Our target is a transglycosylase SLT domain from an uncultured Caudovirales phage. The site we care about is a patch of helices and adjoining loops, where aromatic and small nonpolar residues lie beside basic side chains.

Here is the target: MPAHTEAATRGDCPQHHAILKRYGLPPKIFGPIAYRESRCSFTSISAIRKSTGRPDVGLLQIQGSWKTVTHRVCRLKPNENHIVALTRPDCQLRVAAYLYADGKGLGHWRATSGTHG

And here is our starting binder, a nanobody of 124 residues: QVQLQQSGGGLVQAGGSLRLSCAASGRTNVLKLMGWFRQAPGKEREFVGGIDLTEGTITYADSVRGRFTISRDDAKATVYLQMNSLKPEDTAVYYCATNYVGIELSREEEYDIWGQGTQVTVSS

Here is the predicted structure of the unmutated complex.
């Protein structure tokens, strides 16, 4: 049936374009990034990075080292686990929007966004 | 890094009109929401209306729908609140507010950056 046809042919997570746009993340830019980062999955968790001791998390593979930013932006209680929170679409996309707006822009996704420099 | 400068308030008779301006300076091309709130003496601050700058959605509180209009001038990084058919109940300090990441126009907790406020007084 047609549910997978659009996603299978594009490599840009079209099922997430509306929610990306809602959070101010242009789907033409972030759809392909999401495909390359997580194959369109909000619940993707990478292997632990030796440099930080934490994984990359979610649709856009937000680094687990962003603990303080994640707590503030997602309004987490002090005892909430920010890695788990980053698997939730609202928290994932708010943190991604924060990072996109922070002056580095797509620099947070340099390997998967193509050349923007 | 973004600052908001408000202008356009004052005293007006009932039935009159005012236009409030909210001019953003700094890194304005990354702003997500622009909201207008008001606080009358002795009352809680309440949402008046707002615009999602990336989606173009505009929402108004029921008490002002049909009387107030929000517009934008992207070249000046300015959002306007046109207030028509003003009533004494519209008397309040009006605030504009913005953020980088918000998605819920009417929730004041979504907004991190606030203008200084401007008084609107509607006399009978």
């Amino acid at each position: 049936m047609p549910a997978h046809t659009e996603a299978a042919t594009r490599g840009d997570c079209p099922q997430h374009h509306a929610i990306l746009k809602r959070y101010g993340l242009p789907p033409k830019i972030f759809g392909p990034i999401a495909y390359r980062e997580s194959r369109c999955s909000f619940t993707s968790i990478s292997a632990i990075r030796k440099s930080t001791g934490r994984p990359d998390v979610g649709l856009l593979q937000i680094q687990g080292s962003w603990k303080t930013v994640t707590h503030r932006v997602c309004r987490l209680k002090p005892n909430e686990n920010h890695i788990v929170a980053l698997t939730r679409p609202d928290c994932q996309l708010r943190v991604a929007a924060y990072l996109y707006a922070d002056g580095k822009g797509l620099g947070h996704w340099r390997a998967t966004s193509g050349t923007h420099g | 890094q973004v600052q908001l400068q408000q202008s356009g308030g004052g005293l007006v008779q009932a039935g009159g009109s005012l236009r409030l301006s909210c001019a953003a300076s700094g890194r304005t091309n990354v702003l997500k929401l622009m909201g207008w709130f008001r606080q009358a003496p002795g009352k809680e601050r309440e949402f008046v209306g707002g615009i999602d700058l990336t989606e173009g959605t505009i929402t108004y509180a029921d008490s002002v729908r049909g009387r107030f209009t929000i517009s934008r001038d992207d070249a000046k990084a300015t959002v306007y609140l046109q207030m028509n058919s003003l009533k004494p109940e519209d008397t309040a300090v009006y605030y504009c507010a913005t953020n980088y990441v918000g998605i819920e126009l009417s929730r004041e907790e979504e907004y991190d950056i606030w203008g200084q406020g401007t008084q609107v007084t509607v006399s009978s």

Numbering runs sequentially along each chain, not by an antibody scheme. Every structure and every verdict on binding here is computed, not measured.

At the outset, the binder's CDR1 reaches target A101 and the stretch from R22 to G24. Its CDR3 lies across the target helix bearing R94, A97 and Y98, and also meets target R22, Y23 and R75. We compare each mutant with the best design so far, which we call the baseline.

## Mutant 1: G102K

We begin in CDR3 with G102K. Of the two, baseline and mutant, the better predicted binder is the baseline, by far. Binder G102 only grazes target R94, and with lysine there, the nanobody cannot be placed reliably on the target. A long, positive side chain may be unwelcome beside an arginine, or the loop may need glycine's backbone freedom.

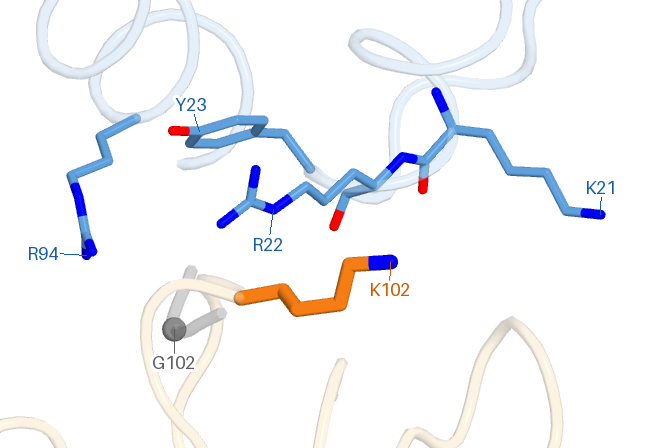
G102K is laid onto the earlier design's pose, with the old residue in gray, the new one in orange, and target K21, R22, Y23 and R94 in blue. These views use one predicted model apiece and draw its polar contacts as dashes; the text follows the consensus of the predictions, so the two can differ.

## Mutant 2: R27K

Now to CDR1, where R27K gives an interaction predicted to lose much of the baseline's strength. Binder R27 donates a hydrogen bond to the backbone of target A101, while the lysine mutant has no dependable binding position. Both residues are positive, so charge alone seems insufficient, and we keep arginine.

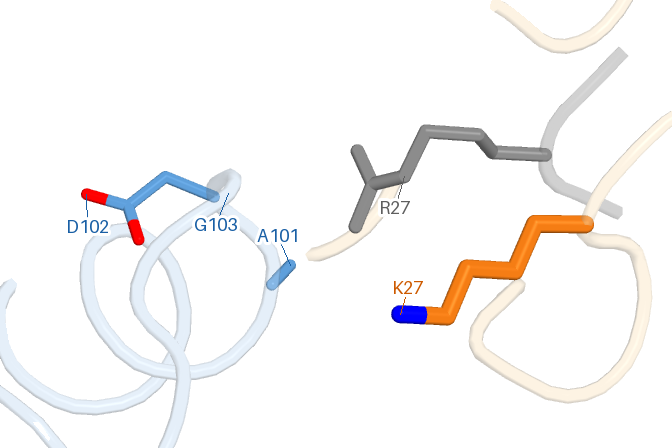
R27K is shown beside target A101, D102 and G103.

## Mutant 3: R27F

With R27F, the binder's modelled hold on the target loosens sharply. Phenylalanine is large and flat, but its ring cannot donate the hydrogen bond to target A101, and the arrangement of the complex becomes uncertain. Bulk apparently does not replace that polar contact.

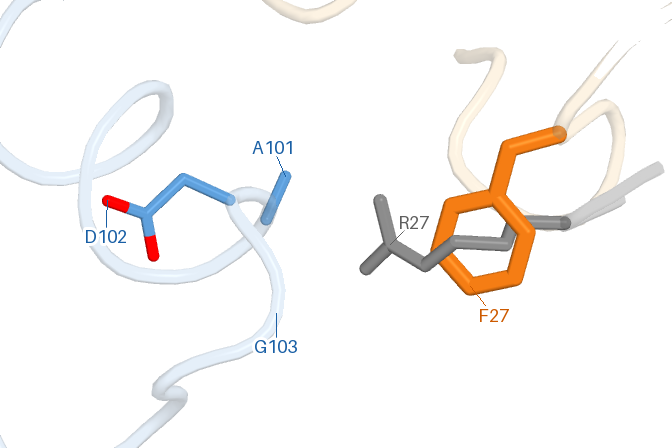
R27F appears with target A101, D102 and G103.

## Mutant 4: E104D

Following E104D in CDR3, the complex shows improved binding in the prediction. The change keeps the negative charge and shortens the side chain by one carbon, yet neither residue makes a lasting contact with the target. What appears instead is a contact in CDR2, where binder E55 now rests against target K21. The effect may be indirect, but the contacts do not tell us how it arises. E104D joins the baseline.

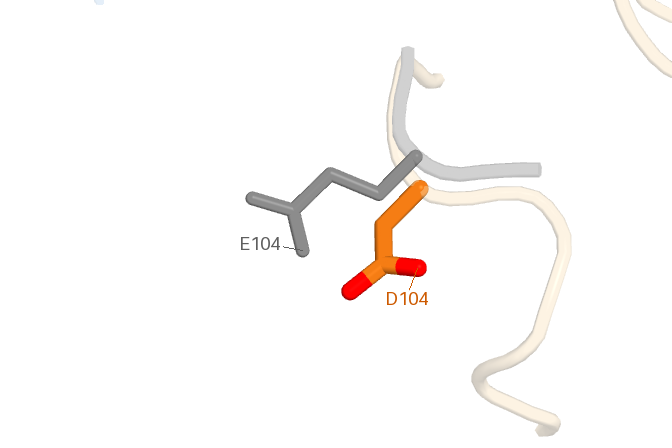
E104D is shown with no target residue near enough to draw.

## Mutant 5: K32H

Given K32H in CDR1, the mutant is expected to fall far short of the baseline in binding. Binder K32 hydrogen-bonds to the backbone of target R22 while lying along target Y23 and G24. With histidine, no clear binding mode emerges. A shorter, mostly neutral ring probably cannot reproduce lysine's combination of a slender stem and a charged tip.

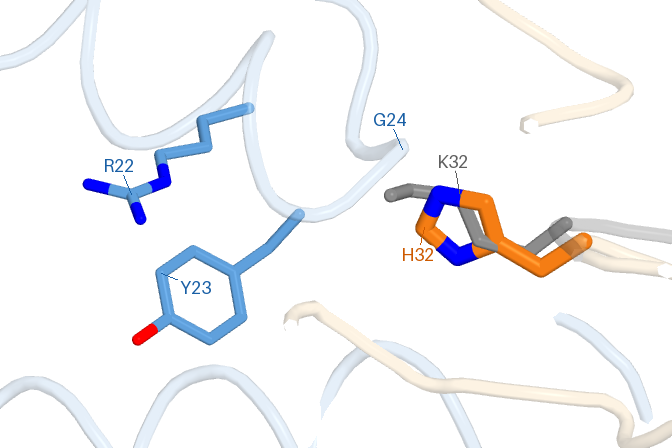
K32H is shown beside target R22, Y23 and G24.

## Mutant 6: R27S

Between the baseline and the CDR1 mutant R27S, the prediction strongly favors the baseline as the better binder. Serine can donate a hydrogen bond, but it is probably too short to reach the backbone of target A101 as arginine does. The nanobody's position on the target is left unresolved.

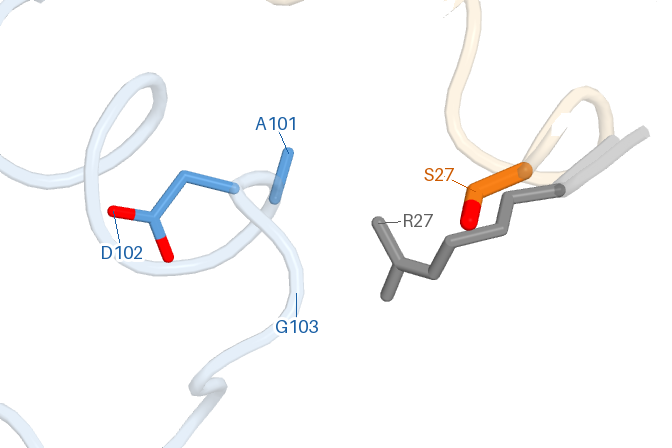
R27S appears alongside target A101, D102 and G103.

## Mutant 7: E110D

The interaction made by E110D, in CDR3, loses a great deal of predicted strength against the baseline. In that baseline, binder E110 forms salt bridges with target R75 and R94, whereas the mutant yields no trustworthy complex. Aspartate has the same charge on a shorter stem, so reach is the likely problem. Notice that the same swap helps at binder position 104, which has no salt bridge with the target to lose.

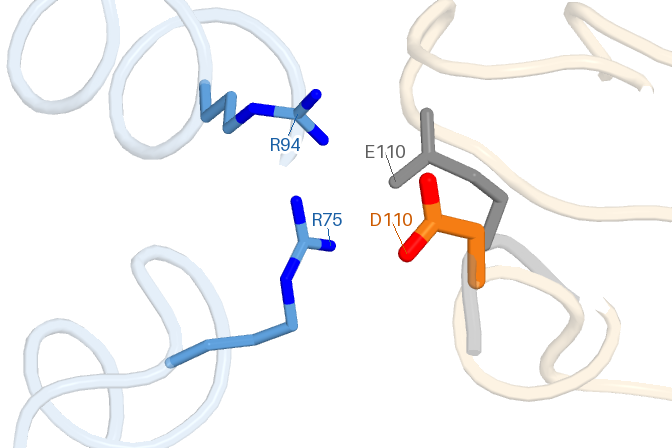
E110D is laid onto the earlier design's pose, with target R75 and R94.

## Mutant 8: R27H

With R27H in CDR1, the computed grip on the target becomes much looser. In place of a defined hydrogen bond to the backbone of target A101, we get an uncertain placement of the whole binder. Take histidine together with lysine, phenylalanine and serine, and a reasonable inference is that this position needs both arginine's length and its guanidinium group.

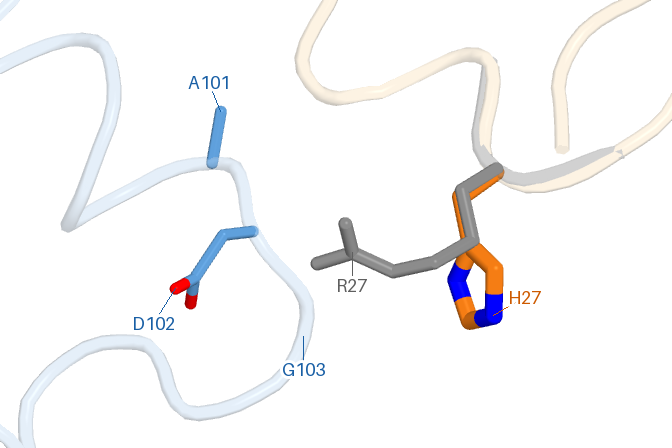
R27H is overlaid on the earlier design's pose, near target A101, D102 and G103.

## Mutant 9: K32R

Following K32R in CDR1, the modelled complex shows severely impaired binding. Arginine keeps the charge and can donate hydrogen bonds, yet this mutant does not settle convincingly on the target. Its broad tip may fit poorly where lysine lies against target R22, Y23 and G24. So at binder positions 27 and 32 alike, lysine and arginine are not interchangeable.

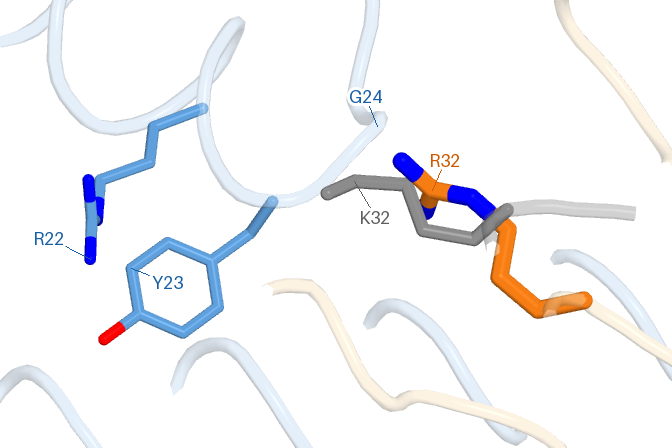
K32R appears with target R22, Y23 and G24.

## Mutant 10: T54Y

Given T54Y in CDR2, we expect the mutant to surpass the baseline in binding by a wide margin. Threonine only brushes target G24, whereas tyrosine lies against target K21, G24 and P26. A lysine's hydrocarbon stem, a glycine's exposed backbone and a proline ring all make good surfaces for an aromatic side chain, and covering them plausibly explains the gain. We carry T54Y forward with E104D.

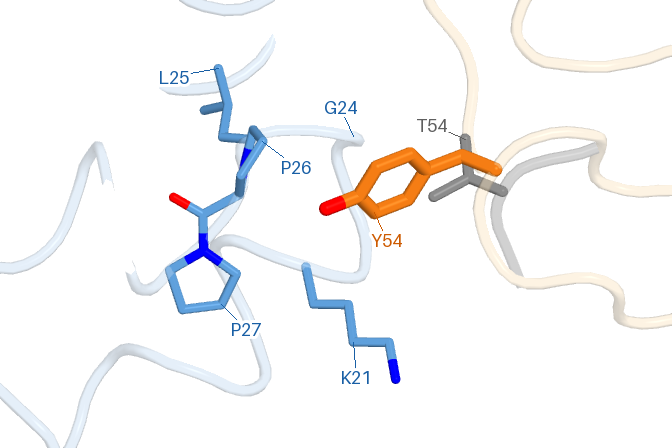
T54Y is shown with target K21, G24, L25, P26 and P27.

## Mutant 11: K32A

Compare the baseline with K32A in CDR1, and the far better predicted binder is the baseline. Alanine's methyl group cannot hydrogen-bond to the backbone of target R22 and offers little to target Y23 and G24. No reliable docking remains. Since a small residue fares badly, as do histidine and arginine, lysine seems to contribute something of its own beyond avoiding a clash.

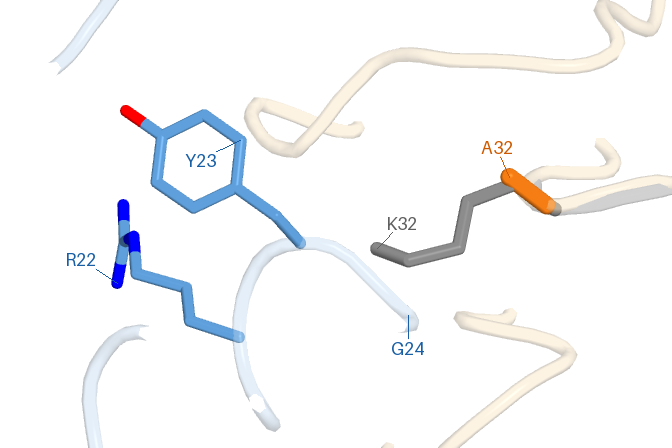
K32A is laid onto the earlier design's pose, beside target R22, Y23 and G24.

## Mutant 12: D112Q

The interaction made by D112Q in CDR3 keeps about the predicted strength of the baseline. Aspartate and glutamine both just skim target R72, which suggests that the charge here matters little. Binder Y100 regains a contact with target A101, present at the start but absent from the baseline, without a clear benefit. We keep D112.

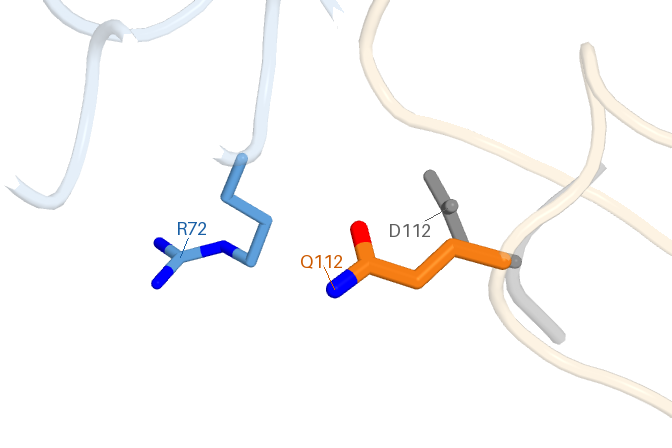
D112Q is shown near target R72.

## Mutant 13: Y54S

With Y54S in CDR2, the predicted hold on the target slackens greatly. Where tyrosine covers target K21, G24 and P26, serine makes only glancing contact with K21 and G24. Threonine, serine and tyrosine all carry a hydroxyl, so tyrosine's advantage probably comes from the reach and surface of its ring. Y54 stays.

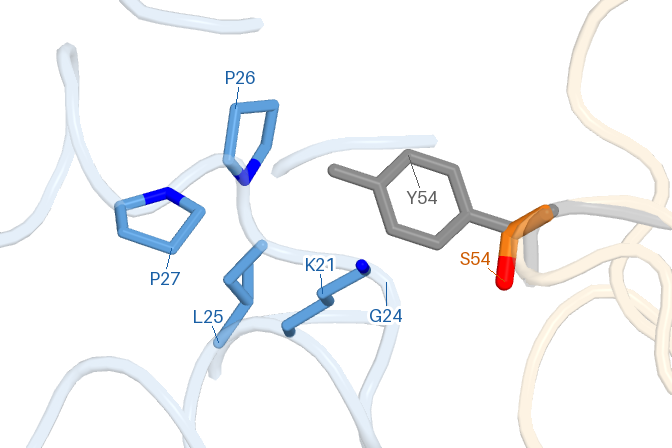
Y54S appears with target K21, G24, L25, P26 and P27.

## Mutant 14: V30M

After V30M in CDR1, the complex shows better computed binding. Valine sits against target A101; methionine keeps that contact and extends to target Y100. The binder's own Y100, in CDR3, also returns to target A101. That return accompanies D112Q too, with no clear gain, so methionine's longer nonpolar reach is the likelier explanation. V30M enters the baseline.

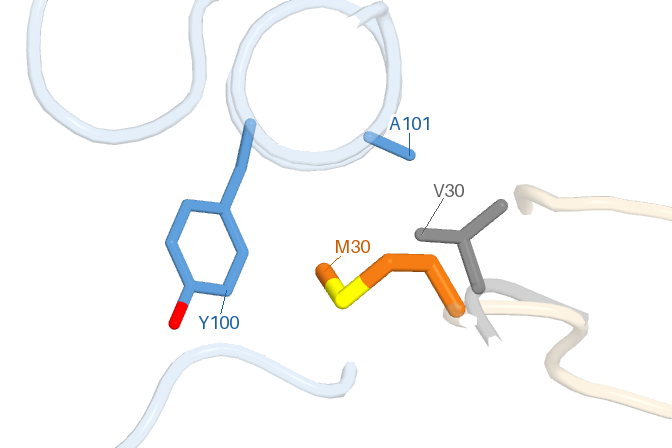
V30M is shown beside target Y100 and A101.

## Mutant 15: S106P

Given S106P in CDR3, the mutant is expected to roughly equal the baseline in binding. Neither serine nor proline stays in contact with the target. The loop seems to tolerate proline's constrained backbone without profiting from it, so we retain serine.

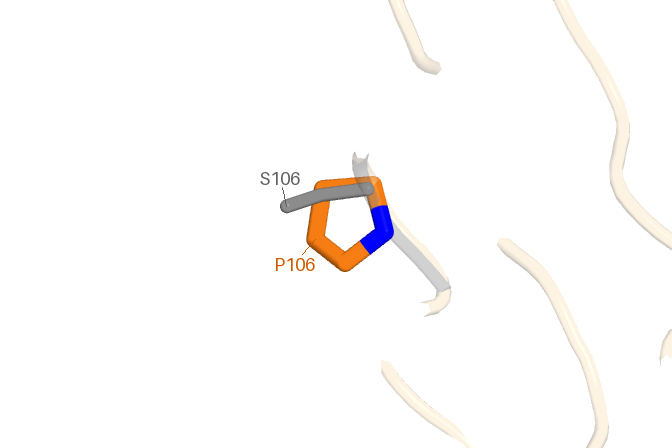
S106P is shown with no target residue close enough to include.

## Mutant 16: G102L

Of the baseline and the CDR3 mutant G102L, the baseline is predicted to bind much better. Glycine's light touch on target R94 gives way to a complex with no well-defined arrangement. Leucine is uncharged, so charge repulsion cannot explain both this result and G102K. Lack of room, or a backbone shape that needs glycine, would fit both.

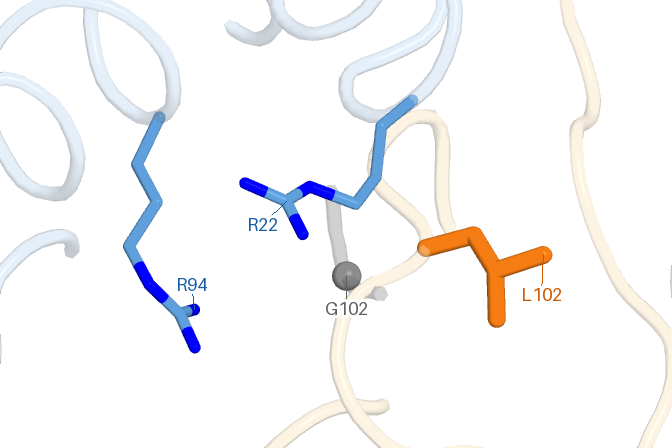
G102L appears with target R22 and R94.

## What this target wants

The best design overall carries V30M/T54Y/E104D. It is predicted to bind far better than the start, and its interface is modelled with confidence.

Here is its sequence: QVQLQQSGGGLVQAGGSLRLSCAASGRTNMLKLMGWFRQAPGKEREFVGGIDLYEGTITYADSVRGRFTISRDDAKATVYLQMNSLKPEDTAVYYCATNYVGIDLSREEEYDIWGQGTQVTVSS

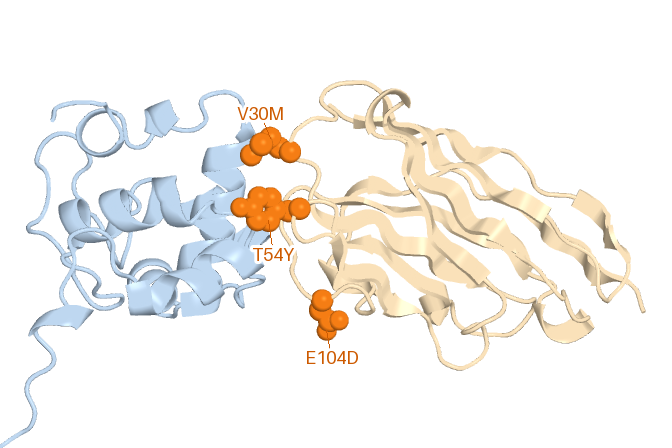
The whole final complex has the target in pale blue, the binder in pale orange, and the side chains changed by V30M/T54Y/E104D as orange spheres.

So what do the predictions favor? First, they favor polar side chains of a particular length and shape: binder R27 for the backbone of target A101, binder K32 for the backbone of target R22, and binder E110 for target R75 and R94.

Second, they favor side chains that cover more nonpolar surface: tyrosine at binder position 54 over target K21, G24 and P26, and methionine at binder position 30 over target Y100 and A101. Binder Y100, V101 and I103 also lie in the interface, though no mutant tests them. Aspartate is preferred to glutamate at binder position 104, for reasons that remain unclear, while the changes tried at binder positions 106 and 112 make little difference.

Finally, the predictions argue against a bulky replacement for binder G102, against a small residue at binder position 54, and against replacing binder R27, K32 or E110, even with a residue of the same charge.